A glutamate on a helix at one edge of the site stood out on this target, a YCII-related domain-containing protein from Actinomycetes, because much of the surface beside it was hydrophobic. The binder was an antibody Fv.

Target sequence: MRYLVTLKVTAQPDGPPPADLMDAIMKLGQEATESGSLLDTGGLAPSSEGARVEISGGRLIVSDGPFAEAKEMISYALYEVRSKEEAVEWASRFVRLHRDLWPGWEGEADVLRLFGPADFAPPA

Starting design: VH: EVQLVQSGAEVKKPGASVKVSCKASGYTFAGYRMHWVRQAPGQGLEWIGGIKPRLRETFYRRKFQGRVTMTADTSTSTVYMELSSLRSEDTAVYYCARGLVFFPNVLAYWGQGTLVTVSS VL: DVQVTQSPSSLSASVGDRVTITCRSSQSVKDFLGFDLLSWYLHKPGKAPQLLIYEASTRASGVPDRFSGSGSGTDFTLTISSLQPEDFATYYCQQGYGSPITFGQGTKVEIK

Modelled complex:
């Protein structure tokens, strides 16, 4: 089963990320990749560098960021795991490292089931 | 132990193509971005492009767009870079280099390099 | 494109000297998480480049303590606290924030 995990940061301390946090994140990412669980991951630029494309009242509307959201999505991870609980455990380990090694950091990770072509019945 | 082993030196004529291989071992090949970087004689390092092997997603420096193709064979853990329409200024040592998981543009492991000489 | 410029282009030094190389990017290379996506490499003729420092200040595994990186945003420094015979090489900074990835022009450190 595939899960998309998205990270949002709600409070980030001033200054650079601590060196021990960086080391721990690198180790966790390597572990997840070597086990076959982590398929892809990436960082996102701020929404101020983005755009929104929407249909409203049948009209195409294109607007530049930033978006009117309380929390910026800053990264994603794509997991291949056997259950939601496994994806939650990977996400939990990630956010606990930030809690433990970067005082004042606050954030949340959404764990969302991702469906692909293999999750649907073939056409008759 | 992470190892990247590249194919041997090549001598080519202008207008030809070259295909350089980079065989990976000691890690989960598909999980890491692979980059290609070159150094022409007397010059600095120049990034050519890269590939995400699992997704087969490629990204090329604009200067090489249309002349470079990068492919990956997960069954042999090998990345290939093919450069076409060779010119004398393409004479360089070509390196493959592997990224990190959360910092994929950090070139942490390098192949030994492949000299490509383009001469009349 | 994000450009990175090194200074000096070359320098001569003796074993035991403190060496400082600077790198300036044309725009901030700090990502949304606060990581400065700036790396330093050592390159000797006939050898593959070697990662020294990534994310401005994090020393790569196996790199001696005499190598340190500092800086943030647009201005970065590589320091070699006491130059050793094996440190005579060309050094490159590299930004990993933007596409394309770009390297500085290099700083050649030569024996005096």
């Amino acid at each position: 089963m595939r899960y998309l995990v998205t990270l949002k940061v709600t409070a980030q301390p001033d200054g650079p990320p601590p060196a021990d946090l960086m080391d721990a994140i690198m180790k966790l990412g390597q572990e997840a990749t070597e086990s076959g669980s982590l398929l892809d991951t990436g960082g996102l630029a701020p929404s101020s560098e983005g755009a929104r494309v929407e249909i409203s009242g049948g009209r195409l509307i294109v607007s530049d960021g930033p978006f009117a959201e309380a929390k910026e999505m800053i990264s994603y991870a794509l997991y291949e795991v056997r259950s939601k609980e496994e994806a939650v455990e990977w996400a939990s380990r990630f956010v606990r490292l930030h809690r433990d090694l970067w005082p004042g950091w606050e954030g949340e990770a959404d764990v969302l089931r991702l469906f692909g072509p293999a999750d649907f019945a073939p056409p008759a | 132990e992470v190892q990247l082993v590249q194919s041997g030196a090549e001598v080519k004529k202008p207008g030809a193509s070259v295909k350089v291989s980079c065989k990976a071992s000691g890690y989960t090949f598909a999980g890491y971005r692979m980059h290609w970087v070159r150094q022409a004689p007397g010059q600095g390092l120049e990034w050519i492009g890269g590939i995400k092997p699992r997704l087969r997603e490629t990204f090329y420096r604009r200067k090489f767009q249309g002349r470079v193709t990068m492919t990956a064979d997960t069954s042999t853990s090998t990345v290939y870079m093919e450069l076409s329409s060779l010119r004398s200024e393409d004479t360089a040592v070509y390196y493959c280099a592997r990224g990190l998981v959360f910092f994929p543009n950090v070139l942490a492991y390098w192949g030994q390099g492949t000299l490509v000489t383009v001469s009349s | 494109d994000v450009q990175v410029t090194q200074s000096p282009s070359s320098l001569s030094a003796s074993v035991g000297d403190r060496v400082t190389i600077t790198c300036r990017s044309s725009q901030s290379v700090k990502d949304f998480l606060g990581f400065d996506l700036l790396s330093w490499y050592l390159h000797k003729p006939g050898k593959a480049p070697q990662l020294l420092i990534y994310e401005a200040s994090t020393r790569a595994s196996g790199v001696p303590d005499r190598f340190s990186g500092s800086g943030s945003g647009t201005d970065f420094t590589l320091t070699i606290s006491s130059l050793q015979p094996e440190d005579f090489a060309t050094y490159y900074c590299q930004q990993g924030y933007g596409s394309p990835i770009t390297f500085g022009q290099g700083t050649k450190v030569e024996i005096k």

All structures here were computed, and every statement about binding is a prediction drawn from the modelled interface, with nothing measured. Numbering runs sequentially along each chain. Antibody residues carry VH or VL, and the others belong to the target.

At the start, that glutamate, E34, was hydrogen-bonded to VH T28 and VH Y32, while VH K52 formed a salt bridge with D40. CDR-H3 lay along the helix from M22 to T33, and CDR-L1 reached P17, P46 and I74.

The first design, VL F32T + VL F35W, greatly increased predicted affinity over the start. In CDR-L1, the threonine kept the packing against P46 and I74, traded E72 for A45, and hydrogen-bonded to the L44 backbone, which a phenylalanine side chain cannot do. The larger tryptophan held P17 and M22 and also reached I25. These gains probably outweighed the loss of hydrogen bonds elsewhere, to L38 and Q12. This became the running best.

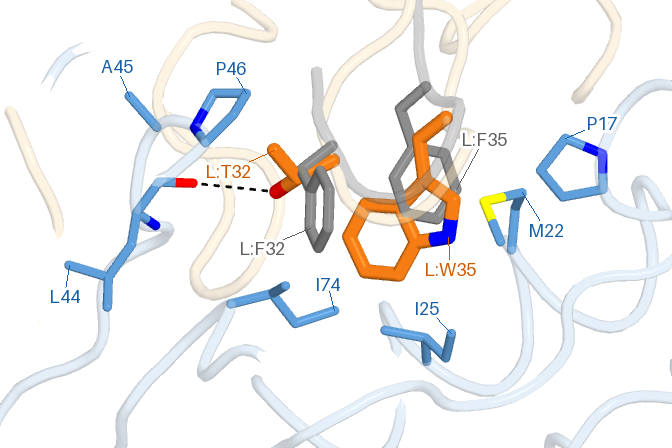
VL F32T + VL F35W, with old side chains in gray, new ones in orange, and target residues including P17, M22, I25, L44 and P46 in blue. Only one of the repeated predictions is pictured each time, with dashes for its possible hydrogen bonds; the discussion ignores those that don't recur across predictions.

With VH V101N + VL T58S, predicted binding was sharply reduced. The valine had rested against G29 and T33, and the threonine against A19, M22 and D23. The variant could not be placed reliably, so its contacts were unknown. A polar amide may be a poor match for the flat helix surface at a glycine.

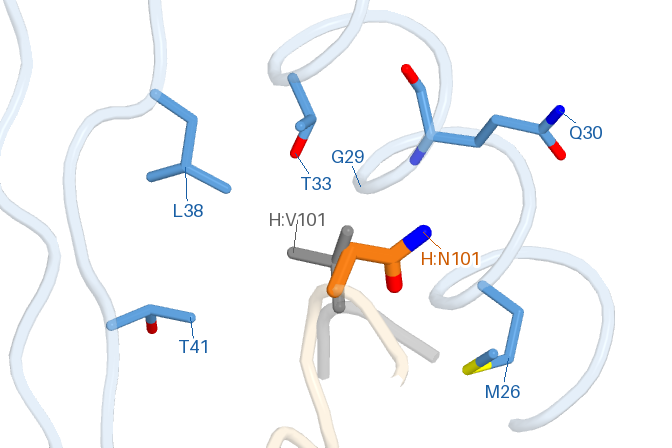
VH V101N beside target M26, G29, Q30 and T33.

VH G31Y + VL T32S made the modelled interaction much weaker. No dependable pose emerged here either. The glycine had only grazed T33, and a tyrosine might have crowded that spot. Serine retained a hydroxyl but lacked the methyl that may have helped threonine fit against A45, P46 and I74.

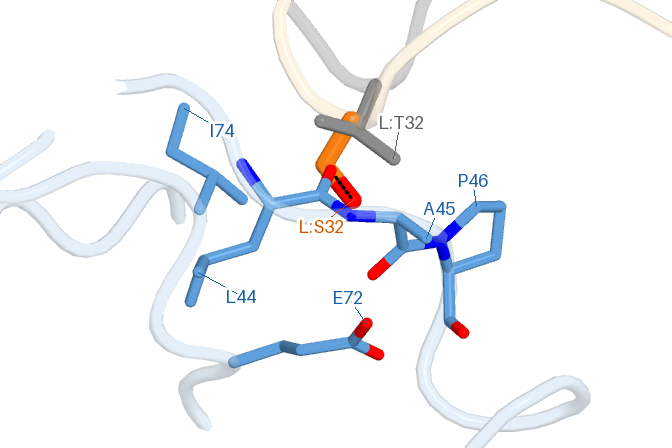
VL T32S near target L44, A45, P46 and I74.

Predicted affinity decreased with VH R54I + VH F102V. Isoleucine still touched L39 but lost arginine's hydrogen bond to its backbone. VH K52 took up a bond there, while VH E57 came close to the similarly charged D40. The phenylalanine had spanned I25, G29, L38, T41 and F94, whereas valine reached only I25 and M26, probably leaving that hydrophobic patch underfilled.

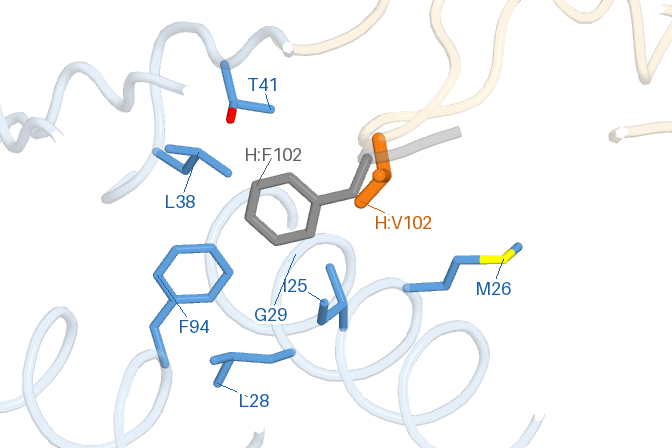
VH F102V among target I25, M26, G29, L38, T41 and F94.

VH G31R + VL T58I was expected to reduce affinity substantially. It put a long, charged side chain near T33 and removed a hydroxyl beside A19, M22 and D23. Without a trustworthy model of the complex, neither mutation could be singled out.

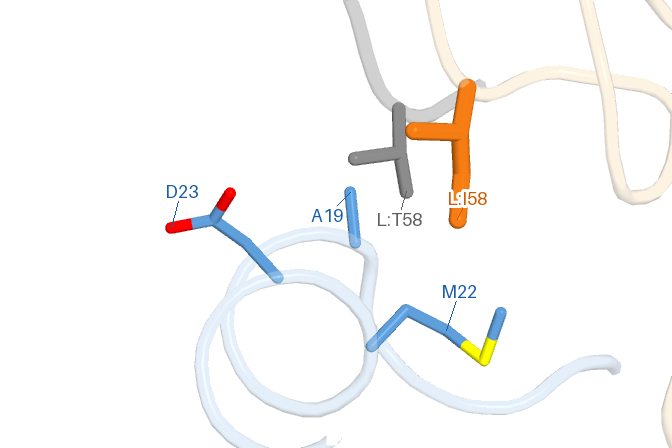
VL T58I next to target A19, M22 and D23.

For VH L100D + VL T32Y, the modelled interaction got stronger. Aspartate preserved leucine's contact with M26 and added packing and a hydrogen bond with Q30, whose amide is a natural donor to a carboxylate. Tyrosine stayed against A45 and P46 but gave up I74 and the bond to L44. The Q30 bond looked the likelier source of the gain, though it was not tested alone. Both mutations entered the running best.

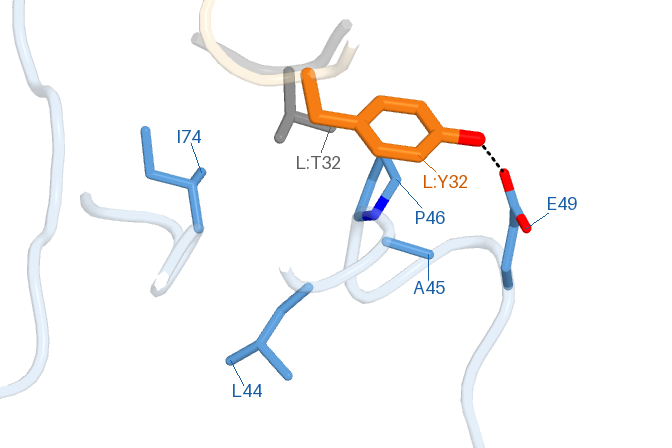
VL T32Y with target L44, A45, P46 and I74.

A large drop in predicted affinity followed VH V101I + VL T58I. Each isoleucine kept its predecessor's partners, G29 and T33 for the first and A19 and M22 for the second. However, VH T28 and VH Y32 lost their hydrogen bonds to E34. Extra bulk against the helix may have nudged CDR-H1 out of reach.

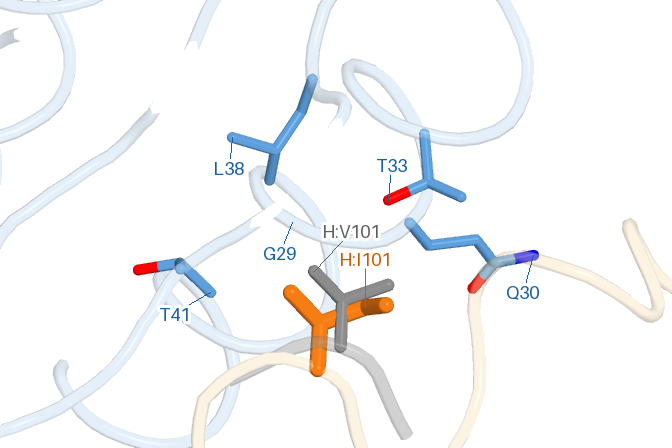
VH V101I against target G29, Q30, T33 and L38.

VH F103V + VL G34W reduced predicted binding. The phenylalanine had covered M22, I25 and M26, and valine retained only M26. Tryptophan settled against Q12 and P17, which glycine had hardly reached, but contacts with L38, P46 and A19 disappeared elsewhere. Aromatic rings pair well with methionine, so the new packing plausibly failed to repay the loss on the helix.

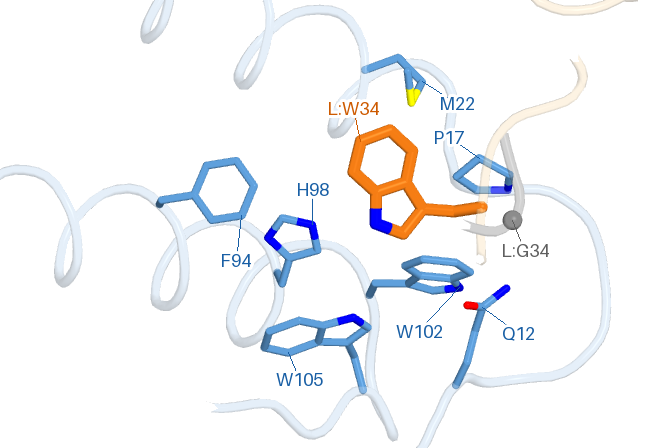
VL G34W near target Q12, P17, W102 and W105.

The modelled interaction became far weaker with VH D100Y + VL W35F. Tyrosine kept M26 but lost both the packing and the hydrogen bond with Q30. Phenylalanine touched P17, M22 and I25, just as tryptophan had. That pointed toward Q30, although the smaller ring may have cost something too.

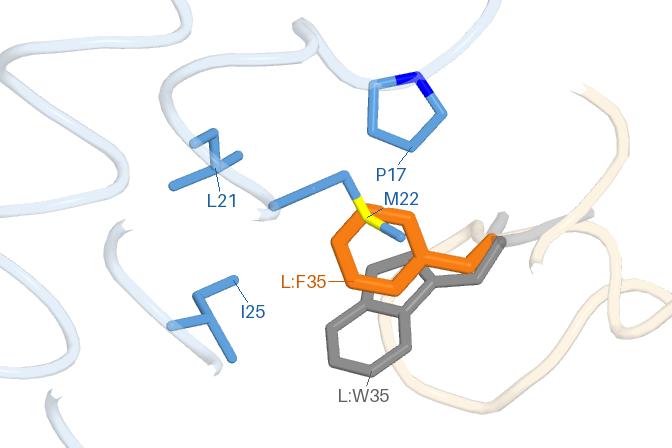
VL W35F beside target P17, L21, M22 and I25.

VH R54K + VH D100S lowered predicted affinity. Lysine conserved the charge but scarcely reached L39 and made no bond to its backbone. Serine remained on M26 without engaging Q30. Both replacements could form hydrogen bonds in principle, so reach and geometry seemed to matter beyond polarity alone.

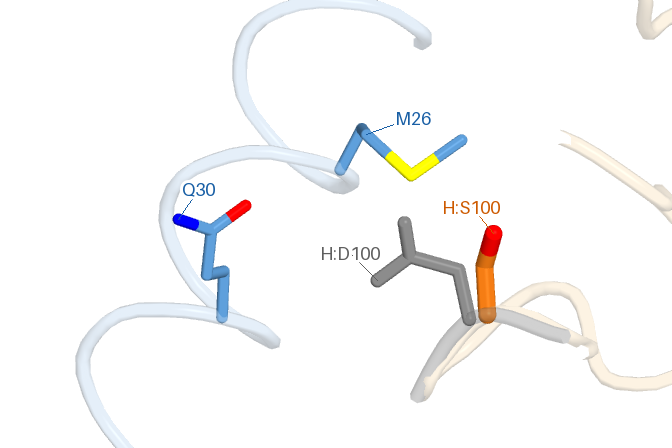
VH D100S with target M26 and Q30.

Predicted binding fell steeply for VH Y32F + VL L33K. Phenylalanine still lay against T33 but had no hydroxyl to offer E34. VH T28 also let go of that glutamate, and VH D100 lost its packing with Q30. Lysine kept leucine's contact with I74 and gained a backbone hydrogen bond to Q12. Releasing E34 was a likely cause, though a charge beside the nonpolar I74 could have contributed.

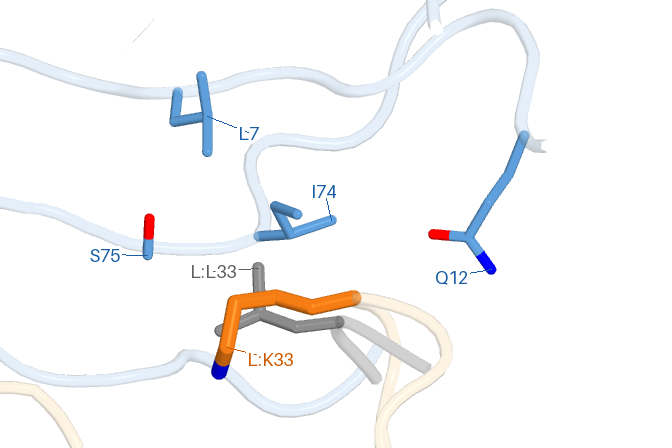
VL L33K among target L7, Q12, I74 and S75.

VL G34I + VL D36N was expected to enhance affinity. The old residues had only brushed Q12, P16 and P17, and neither new one held a stable contact with the target. Packing of VL Y32 on P46 and of VL W35 on I25 even fell away, so the contacts did not explain the gain. A change in CDR-L1 shape or charge was one possibility. The pair was carried into the running best.

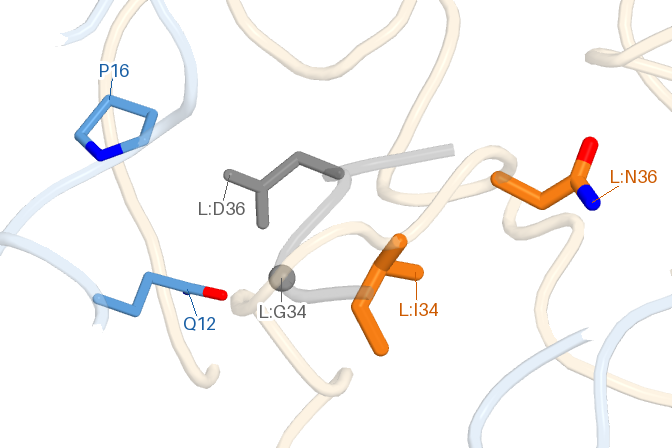
VL G34I + VL D36N near target Q12 and P16.

With VL W35F + VL Y97R, the modelled interaction weakened. Tryptophan by now made only glancing contact with I25 and G43, and phenylalanine made none that persisted. Arginine replaced tyrosine's light touch on P46 and E49 with a salt bridge to E49, while VL Y54 lost M22. Surface salt bridges often yield little because both charges must shed water, which may have applied here.

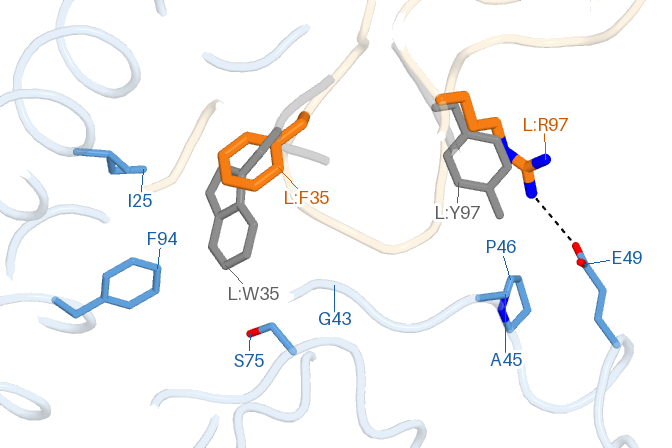
VL W35F + VL Y97R with target I25, G43, P46 and E49.

VH R98L + VL Y32L cut predicted affinity severely. The arginine had been marginal at Q30, and the tyrosine had sat against Q12 and I74 in the running best. The variant's position on the target was too uncertain to read contacts from. Arginine at the base of CDR-H3 often supports the loop, so the damage could have been indirect.

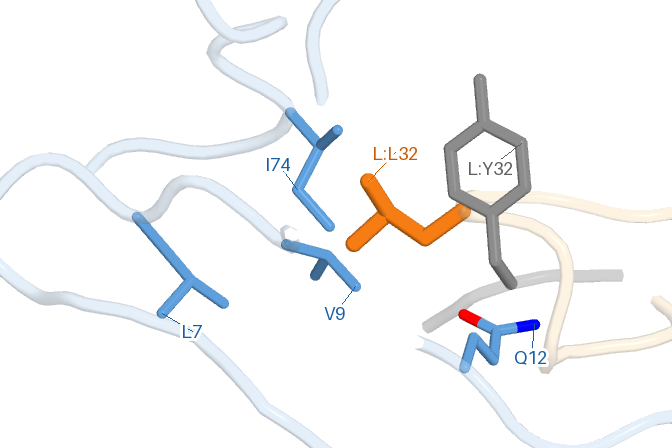
VL Y32L, with the variant superimposed on the earlier design's pose, near target L7, V9, Q12 and I74.

Predicted binding was essentially unchanged by VH L55R + VL D31S. Leucine had only skimmed D40, and aspartate Q12. The new arginine approached the like charge of target R2, and serine found no lasting partner. Both positions appeared peripheral, and the running best stayed as it was.

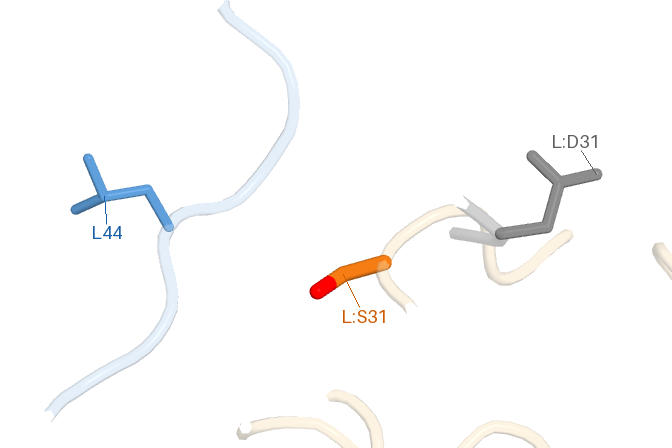
VL D31S, with the old binder superimposed on the new pose, shown with target L44.

VH V101I + VL D31S left the modelled interaction much weaker. Isoleucine again kept G29 and T33, and serine again had no consistent contact. VH T28 lost its hydrogen bonds to E34, and VH Y32 came off T33. Since the serine had been tolerated in the previous design, and both designs with VH V101I disturbed E34, the added carbon was the main suspect.

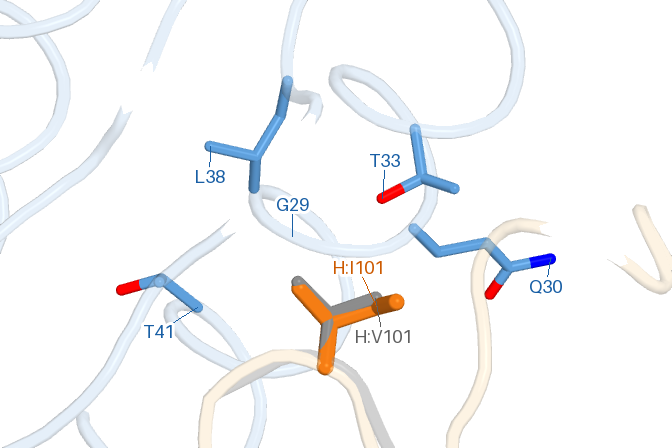
VH V101I beside target G29, T33, L38 and T41.

The best design overall carried VH L100D + VL F32Y + VL G34I + VL F35W + VL D36N relative to the start. Its predicted binding was greatly improved, and its interface was modelled with confidence.

Final design: VH: EVQLVQSGAEVKKPGASVKVSCKASGYTFAGYRMHWVRQAPGQGLEWIGGIKPRLRETFYRRKFQGRVTMTADTSTSTVYMELSSLRSEDTAVYYCARGDVFFPNVLAYWGQGTLVTVSS VL: DVQVTQSPSSLSASVGDRVTITCRSSQSVKDYLIWNLLSWYLHKPGKAPQLLIYEASTRASGVPDRFSGSGSGTDFTLTISSLQPEDFATYYCQQGYGSPITFGQGTKVEIK

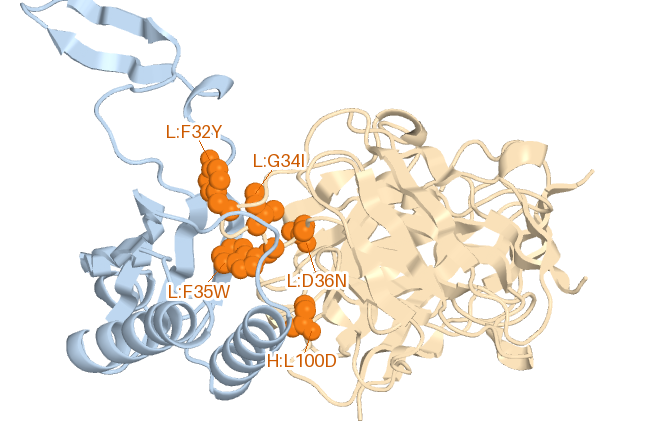
The whole final complex, with the target in pale blue, the binder in pale orange, and side chains that differ from the start as orange spheres.

Mutations always came in pairs, so the preferences at single positions remained inferences. The predictions favored a hydrophobic core on the helix: aromatic rings at VH F102 and VH F103 to cover M22, I25, M26 and F94, and a compact VH V101 against G29 and T33. Around it they favored well-placed polar groups, with VH T28 and VH Y32 bonding to E34, VH D100 to Q30, and VH R54 to the L39 backbone. The salt bridge from VH K52 to D40 persisted, though that lysine was never varied.

On the light chain, the preferred model had VL Y32 on Q12 and I74, a nonpolar VL L33 on L7, V9 and I74, and VL T58 on A19 and M22. It also kept VL I34, VL W35 and VL N36, despite their scant direct contact. The predictions argued against shrinking the CDR-H3 aromatics, making VH V101 larger or polar, putting bulk at VH G31, or replacing VL T58. Above all they favored preserving the hydrogen bonds to E34, since every design seen to lose them had far weaker predicted binding.